Scientist: The target is a calcium-binding protein, with this sequence: MAKSPQNKEAEYEKMLEEATVDCYGEEEEFLGVLCALEDNLKFPFDAIVLVRPVKIVGVDAKKSSLRAGIVMKARIDGCAKEQSAAVFMVDVADKGSENEKWLEWAKWWGRR

The starting minibinder is: MLSEEEKNKILEEILEFLDELKKEAKNQEDSFSIVMVRRYIRFLKEGKLTEEQLEKLDRQVDKTTPEIKKALKKVVKILFEIFNQ

Structure prediction before any mutation:
Amino acid sequence: MAKSPQNKEAEYEKMLEEATVDCYGEEEEFLGVLCALEDNLKFPFDAIVLVRPVKIVGVDAKKSSLRAGIVMKARIDGCAKEQSAAVFMVDVADKGSENEKWLEWAKWWGRR
Amino acid sequence: MLSEEEKNKILEEILEFLDELKKEAKNQEDSFSIVMVRRYIRFLKEGKLTEEQLEKLDRQVDKTTPEIKKALKKVVKILFEIFNQ
């Protein structure tokens, strides 16, 4: 179901307001957004990074920052080590899911 | 058994402690964990914190630096005690 750009923006602003309650300054706001993702994304989930299927297994709090942006932990079949993926590179496989909603929200917040 | 007033007073004292503790954060993991604790205190006050979230927080605190971990483990223990009341 498609939403108008104004309705989507308003919903995203409300999600941001809730995620950043009692956050003071850009750094705490960023950390609030990360916490909201940790709360609301259901790991693991299937995604595509570029053309490669991966499983997204978490938020990478260590590598995420205001400068680096939101970074996700990814696992590629046949690779023993977790990889990092910038949130903008992650296309959620299950279209219409809550995971897609929250990941698209994270991309929206990062573009602001 | 703690009254709602006593519980809220304890939670407010923890929030003040966290405001001071964040000045000692040494890396992003420390800062993230402190913000997560603050968020879950709010959820606890609002009656919407889950045991799964507390268990997740406890695991997240294991990733922090030693001084921060020592402090946050005590906070998490208090949160579990209030939650299970």
């Amino acid at each position: 179901m498609a939403k108008s750009p104004q309705n989507k923006e308003a919903e995203y602003e409300k999600m941001l307001e809730e995620a950043t309650v009692d956050c003071y300054g850009e750094e705490e706001e960023f950390l609030g957004v990360l916490c909201a993702l940790e709360d609301n994304l259901k790991f693991p989930f299937d995604a595509i990074v570029l053309v490669r299927p991966v499983k997204i297994v978490g938020v990478d709090a260590k590598k995420s920052s205001l400068r680096a942006g939101i970074v996700m932990k990814a696992r590629i079949d046949g690779c023993a080590k977790e990889q990092s993926a910038a949130v903008f590179m992650v296309d959620v496989a299950d279209k219409g899911s809550e995971n897609e909603k929250w990941l698209e929200w994270a991309k929206w917040w990062g573009r602001r | 058994m703690l009254s709602e007033e006593e519980k809220n007073k304890i939670l407010e004292e923890i929030l003040e402690f966290l405001d001071e503790l964040k000045k000692e954060a040494k890396n992003q993991e420390d800062s993230f964990s402190i913000v997560m604790v603050r968020r879950y205190i709010r959820f606890l006050k609002e009656g919407k914190l889950t045991e799964e979230q507390l268990e997740k927080l406890d695991r997240q605190v294991d990733k922090t630096t030693p001084e921060i971990k020592k402090a946050l483990k005590k906070v998490v223990k208090i949160l579990f005690e209030i939650f299970n009341q």

Colleague: However plausible they seem, the structures and binding effects here are all predicted, not measured.

Scientist: Does R38Y reduce the binder's affinity for the target?

Colleague: Yes, it reduces predicted affinity. Binder Arg38 forms a salt bridge with target Glu28 and a hydrogen bond to the backbone of target Asp22. Tyrosine cannot supply that charge, which may be why the variant has no reliable bound arrangement. The starting design remains the baseline.

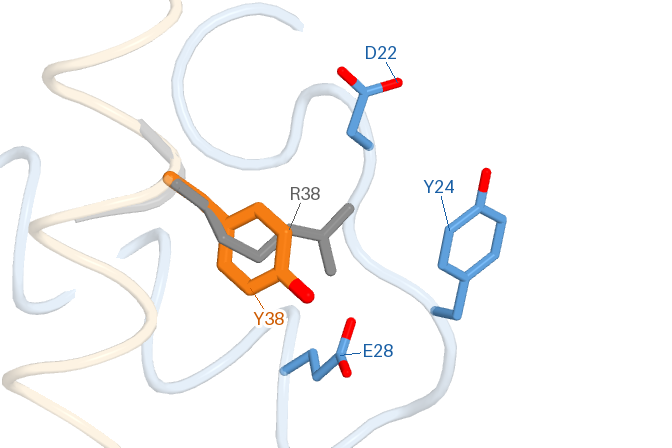
R38Y, with the old side chain in gray, the new one in orange, and target Asp22, Tyr24 and Glu28 in blue. Throughout, dashed lines are the polar contacts of just the one model drawn; the description keeps to bonds found in a majority of the models.

Scientist: How would you categorise R42K?

Colleague: As affinity-reducing, in the prediction. Binder Arg42 pairs with target Glu18, hydrogen-bonds to its backbone and rests against target Val21. With lysine, the binder's placement becomes uncertain. Charge is preserved, so arginine's reach and broad hydrogen-bonding tip probably matter.

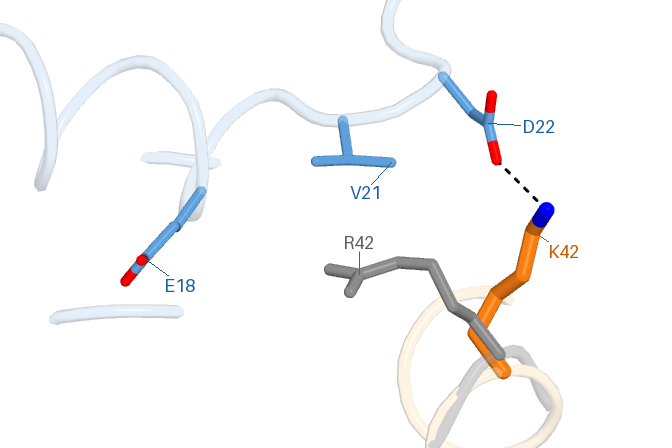
R42K beside target Glu18, Val21 and Asp22.

Scientist: Does F32V hurt binding?

Colleague: Yes, it is expected to. Binder Phe32, on helix 2, lies against target Leu31, Leu34, Cys35, Glu38 and Ala61. Valine is presumably too small to cover this mostly hydrophobic patch, and no dependable complex emerges.

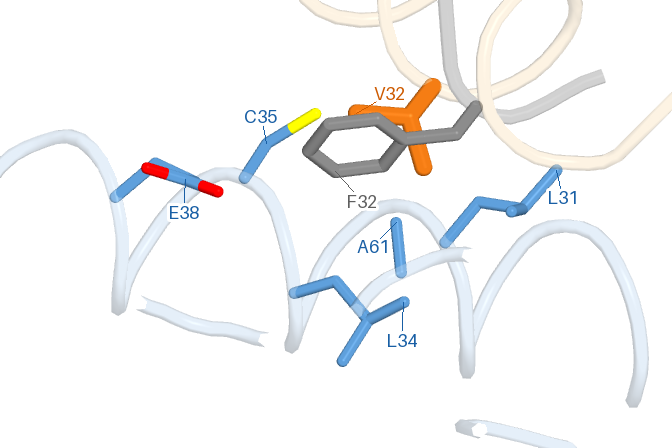
F32V with target Leu31, Leu34, Cys35, Glu38 and Ala61.

Scientist: Does E29D lower affinity?

Colleague: No, predicted affinity stays about the same. Binder Glu29 only grazes target Ala61 and Lys62, while the shorter aspartate keeps the charge and settles against that lysine. The baseline is unchanged.

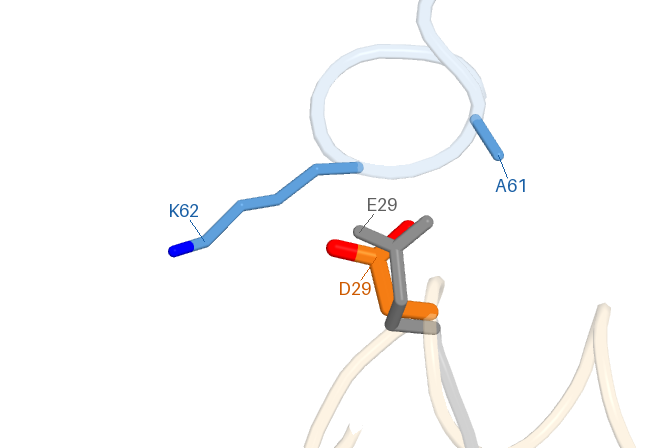
E29D near target Ala61 and Lys62.

Scientist: Are F32L and R42N together enhancing, reducing or neutral?

Colleague: Affinity-reducing, as modelled. Leucine removes the binder's ring from the hydrophobic patch, and asparagine removes the charge facing target Glu18. The variant cannot be placed with confidence, and either change could be responsible.

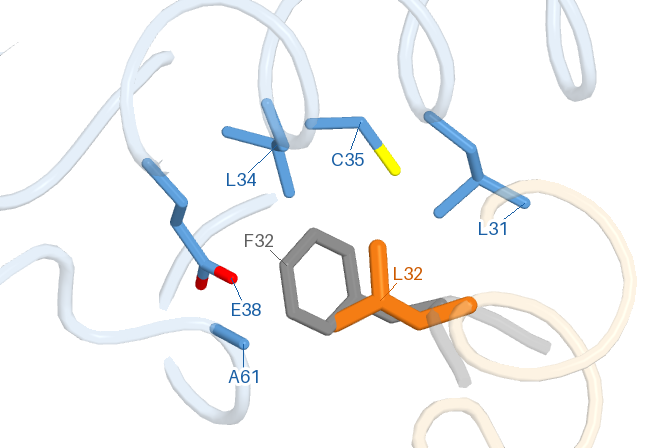
F32L among target Leu31, Leu34, Cys35, Glu38 and Ala61.

Scientist: Does combining E29D with F32Y hurt binding?

Colleague: No, it is predicted to help, and both changes enter the baseline. Binder Tyr32 keeps the ring's hydrophobic contacts and adds a hydrogen bond to target Glu38, while binder Asp29 just brushes target Lys62. Binder Lys56 trades a backbone bond with target Glu38 for a salt bridge with target Asp39, and some neighbouring packing is lost. Since E29D alone is neutral, tyrosine is the likelier contributor, though the two may cooperate.

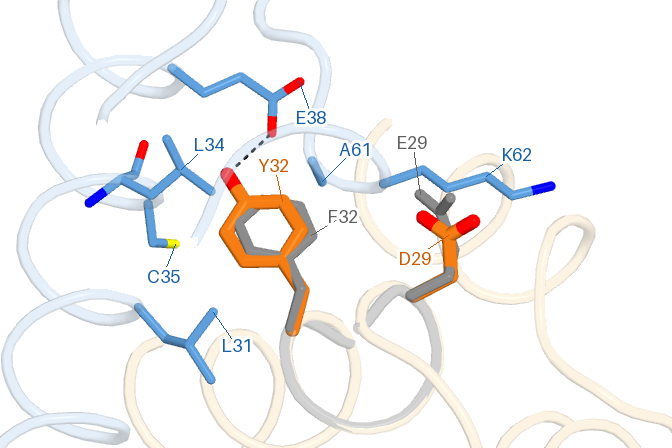
F32Y and E29D with target Leu31, Leu34, Cys35, Glu38, Ala61 and Lys62.

Scientist: Do K22Y and K63M together reduce affinity?

Colleague: No, computed affinity is much as it was, and neither is kept. On helix 1, binder Lys22's salt bridge with target Glu28 becomes a tyrosine packing contact. On helix 3, methionine removes a positive charge near target Lys73 but finds no lasting partner. Binder Tyr32 also loses its hydrogen bond, and binder Lys56 switches from target Asp39 to Glu38. Gains and losses may cancel.

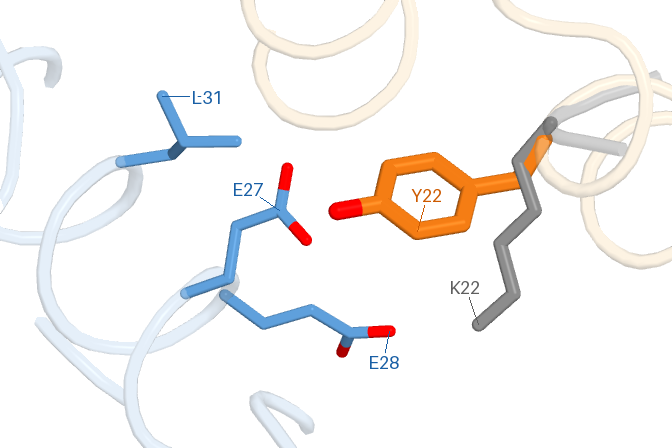
K22Y beside target Glu27, Glu28 and Leu31.

Scientist: Which category fits F43R?

Colleague: Affinity-reducing, by prediction. Binder Phe43 skims target Glu18 and Asp39, yet arginine holds neither acid steadily. Binder Arg42 and Lys48 both lose their links to target Glu18, and new salt bridges to target Asp22 and Glu38 apparently fail to compensate.

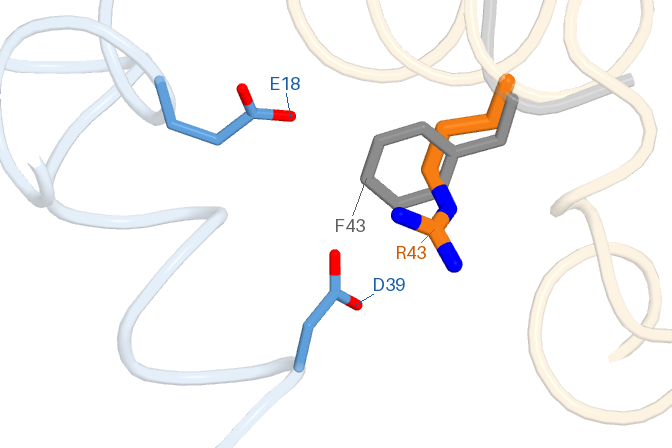
F43R near target Glu18 and Asp39.

Scientist: Does Y32N hurt binding?

Colleague: Yes, predicted binding suffers badly. Binder Tyr32 covers the hydrophobic patch and bonds to target Glu38, whereas asparagine leaves no trustworthy bound structure. A small polar group seems unable to stand in for the ring.

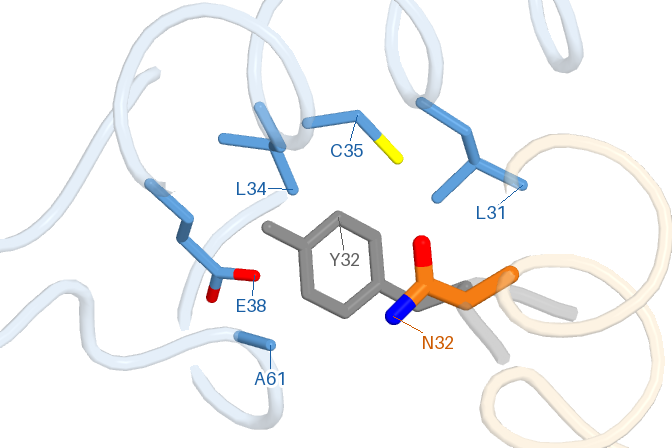
Y32N with target Leu31, Leu34, Cys35, Glu38 and Ala61.

Scientist: Does K56R reduce affinity?

Colleague: No, it greatly raises predicted affinity and joins the baseline. On binder helix 3, arginine does what lysine does, leaning on target Glu38 and pairing with target Asp39. Nearby, binder Tyr40 gains contact with target Cys35, and binder Gln53 gains a hydrogen bond to target Asp39. Arginine may organise this cluster better, but its own contacts don't explain so large a gain.

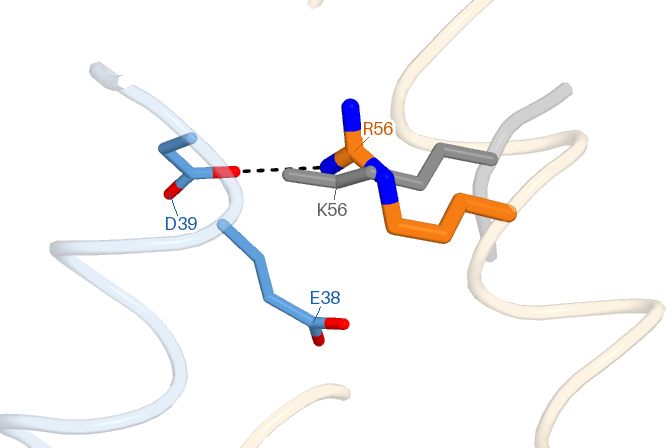
K56R beside target Glu38 and Asp39.

Scientist: How would you classify Y32N on this baseline?

Colleague: Strongly affinity-reducing, the prediction says. Here binder Tyr32 covers its patch and hydrogen-bonds to target Glu38 and the backbone of target Cys35. With asparagine, docking is again uncertain, suggesting that binder Arg56 cannot make up for the missing ring.

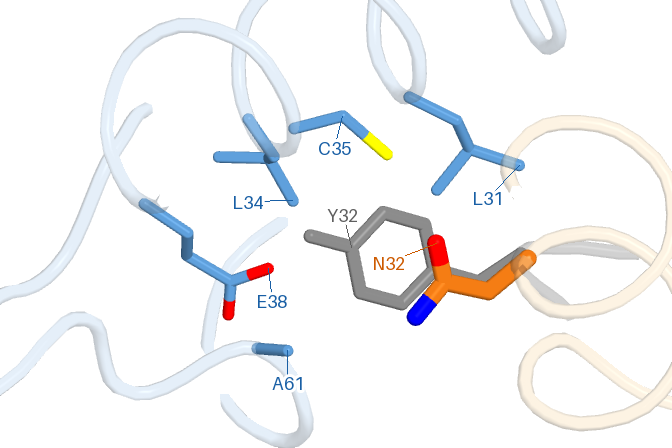
Y32N among target Leu31, Leu34, Cys35, Glu38 and Ala61.

Scientist: Does M36R harm binding?

Colleague: Yes, the predicted harm is large. Binder Met36 sits against target Cys35. Arginine keeps that contact and adds salt bridges with target Glu38 and Asp39, but binder Val35, Tyr40 and Gln53 lose contacts with target Glu28, Cys35 and Asp39, respectively. It may crowd an area that is already well served.

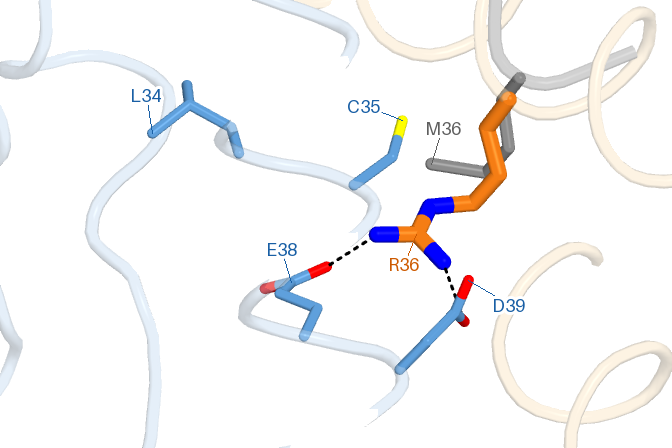
M36R with target Leu34, Cys35, Glu38 and Asp39.

Scientist: Does Q53R lower affinity?

Colleague: Yes, computed affinity falls sharply. Binder Gln53's hydrogen bond to target Asp39 becomes a salt bridge, while binder Val35 and Tyr40 lose some packing. Binder Arg39 and Arg56 already pair with that aspartate, so another bulky cation may be too much.

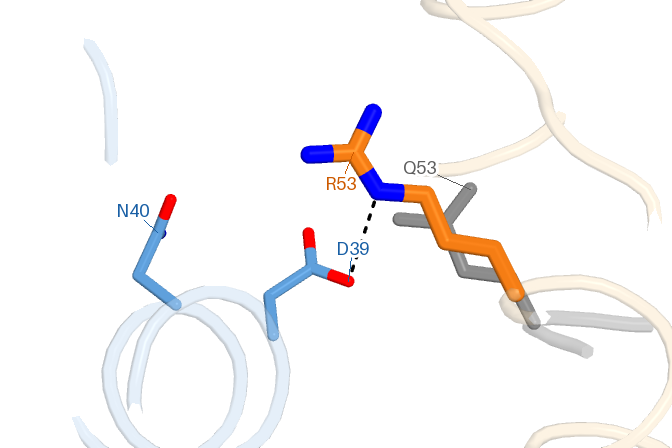
Q53R beside target Asp39 and Asn40.

Scientist: Is Q28N enhancing, reducing or neutral?

Colleague: It is predicted to be affinity-reducing. Binder Gln28 touches target Leu31 and bonds to the backbone of target Ala61 and Ser64. Asparagine bonds to that loop at Lys62 and Ser64 but loses the leucine, and binder Val35, Tyr40 and Gln53 also shed contacts. Glutamine's extra length probably lets it span helix and loop.

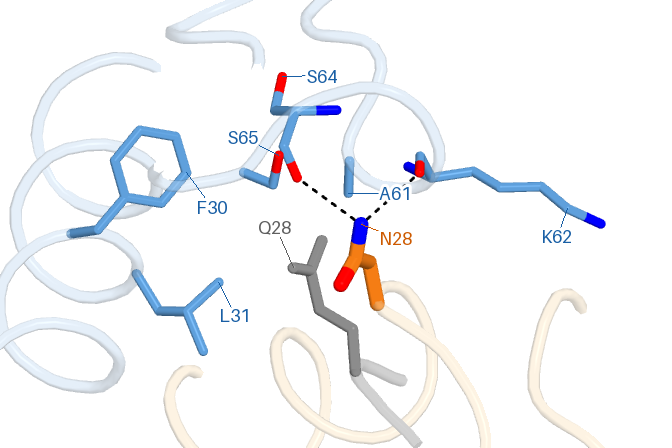
Q28N with target Leu31, Ala61, Lys62 and Ser64.

Scientist: Does Y40I hurt binding?

Colleague: Yes, modelled binding weakens. Binder Tyr40 lies against target Cys35 and Asp39 and hydrogen-bonds to the latter. Isoleucine, shorter and without a hydroxyl, makes no stable contact. Binder Tyr32 also loses its bond to target Glu38, and new contacts with target Lys62 and Tyr24 seem insufficient to offset the losses.

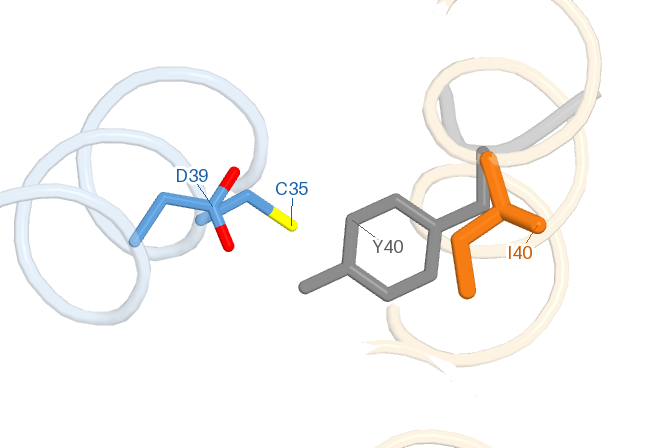
Y40I near target Cys35 and Asp39.

Scientist: Does M36F reduce affinity?

Colleague: Yes, the expected drop is large. Phenylalanine keeps methionine's contact with target Cys35 and also reaches target Glu38, but binder Tyr32 loses its bond to that glutamate, and binder Val35 and Tyr40 lose packing. Since arginine fares poorly here too, bulk is a likelier shared cause than charge.

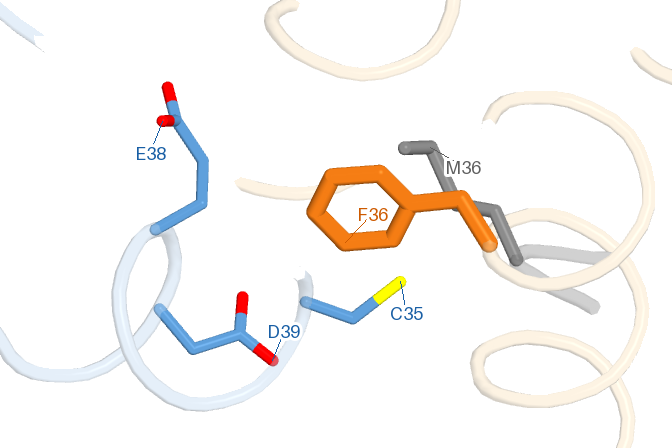
M36F beside target Cys35, Glu38 and Asp39.

Scientist: How would you categorise Y32R with R39Y?

Colleague: As strongly affinity-reducing in the prediction, with no convincing bound arrangement. The binder loses its ring on the hydrophobic patch along with Arg39, which lies across target Cys35 and Ala36 and pairs with target Asp39. Both losses could matter, and their effects can't be separated.

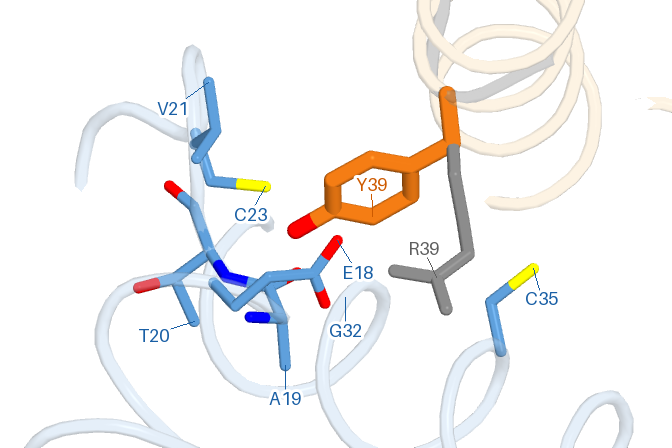
R39Y, laid onto the earlier design's pose, with target Glu18, Val21, Gly32 and Cys35 among the residues shown.

Scientist: Does K63E hurt binding?

Colleague: No, it helps predicted binding and is kept. Binder Lys63 has no steady partner and, in several variants, sits near the like-charged target Lys73. Glutamate forms a salt bridge with target Lys62, as binder Asp29 now does too, although binder Tyr32 loses its bond to target Glu38. Negative charge appears to suit this basic corner of the site.

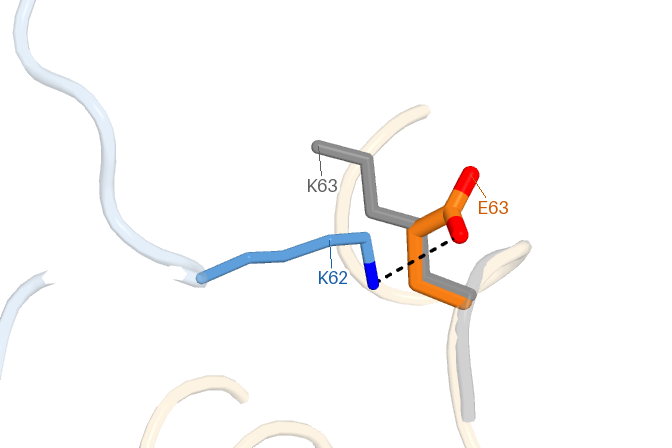
K63E beside target Lys62.

Scientist: Which design comes out best overall?

Colleague: The one carrying E29D, F32Y, K56R and K63E. It is predicted to bind far better than the start, with a confidently modelled interface. Its sequence is: MLSEEEKNKILEEILEFLDELKKEAKNQDDSYSIVMVRRYIRFLKEGKLTEEQLERLDRQVDETTPEIKKALKKVVKILFEIFNQ

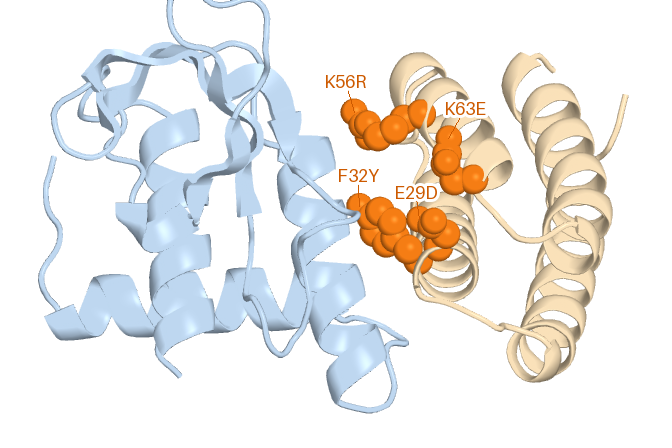
The whole final complex, with the target in pale blue, the binder in pale orange and the side chains that differ from the start as orange spheres.

Scientist: So what does this target want from a binder?

Colleague: The predictions favor an aromatic ring at binder position 32, over target Leu31, Leu34, Cys35 and Ala61. Tyrosine looks best, though its hydrogen bond to target Glu38 seems dispensable. Along the same binder helix, they favor glutamine's reach at 28, slim and flexible methionine at 36, and tyrosine at 40.

They also favor charges matched to each part of the surface: binder Arg42 facing target Glu18, binder Arg39 and Arg56 with neutral Gln53 around target Asp39, and binder Glu63 facing target Lys62. Arginine is preferred to lysine at both 42 and 56. It is also preferred to tyrosine at 38, although that residue is not among the final design's main contacts.

The changes to avoid are shrinking the binder's side chains at 28, 32 or 40, adding bulk at 36, and placing extra arginines at 36, 43 or 53 just because the target is acidic. In these predictions, a new salt bridge can still accompany weaker binding when the surrounding contacts give way.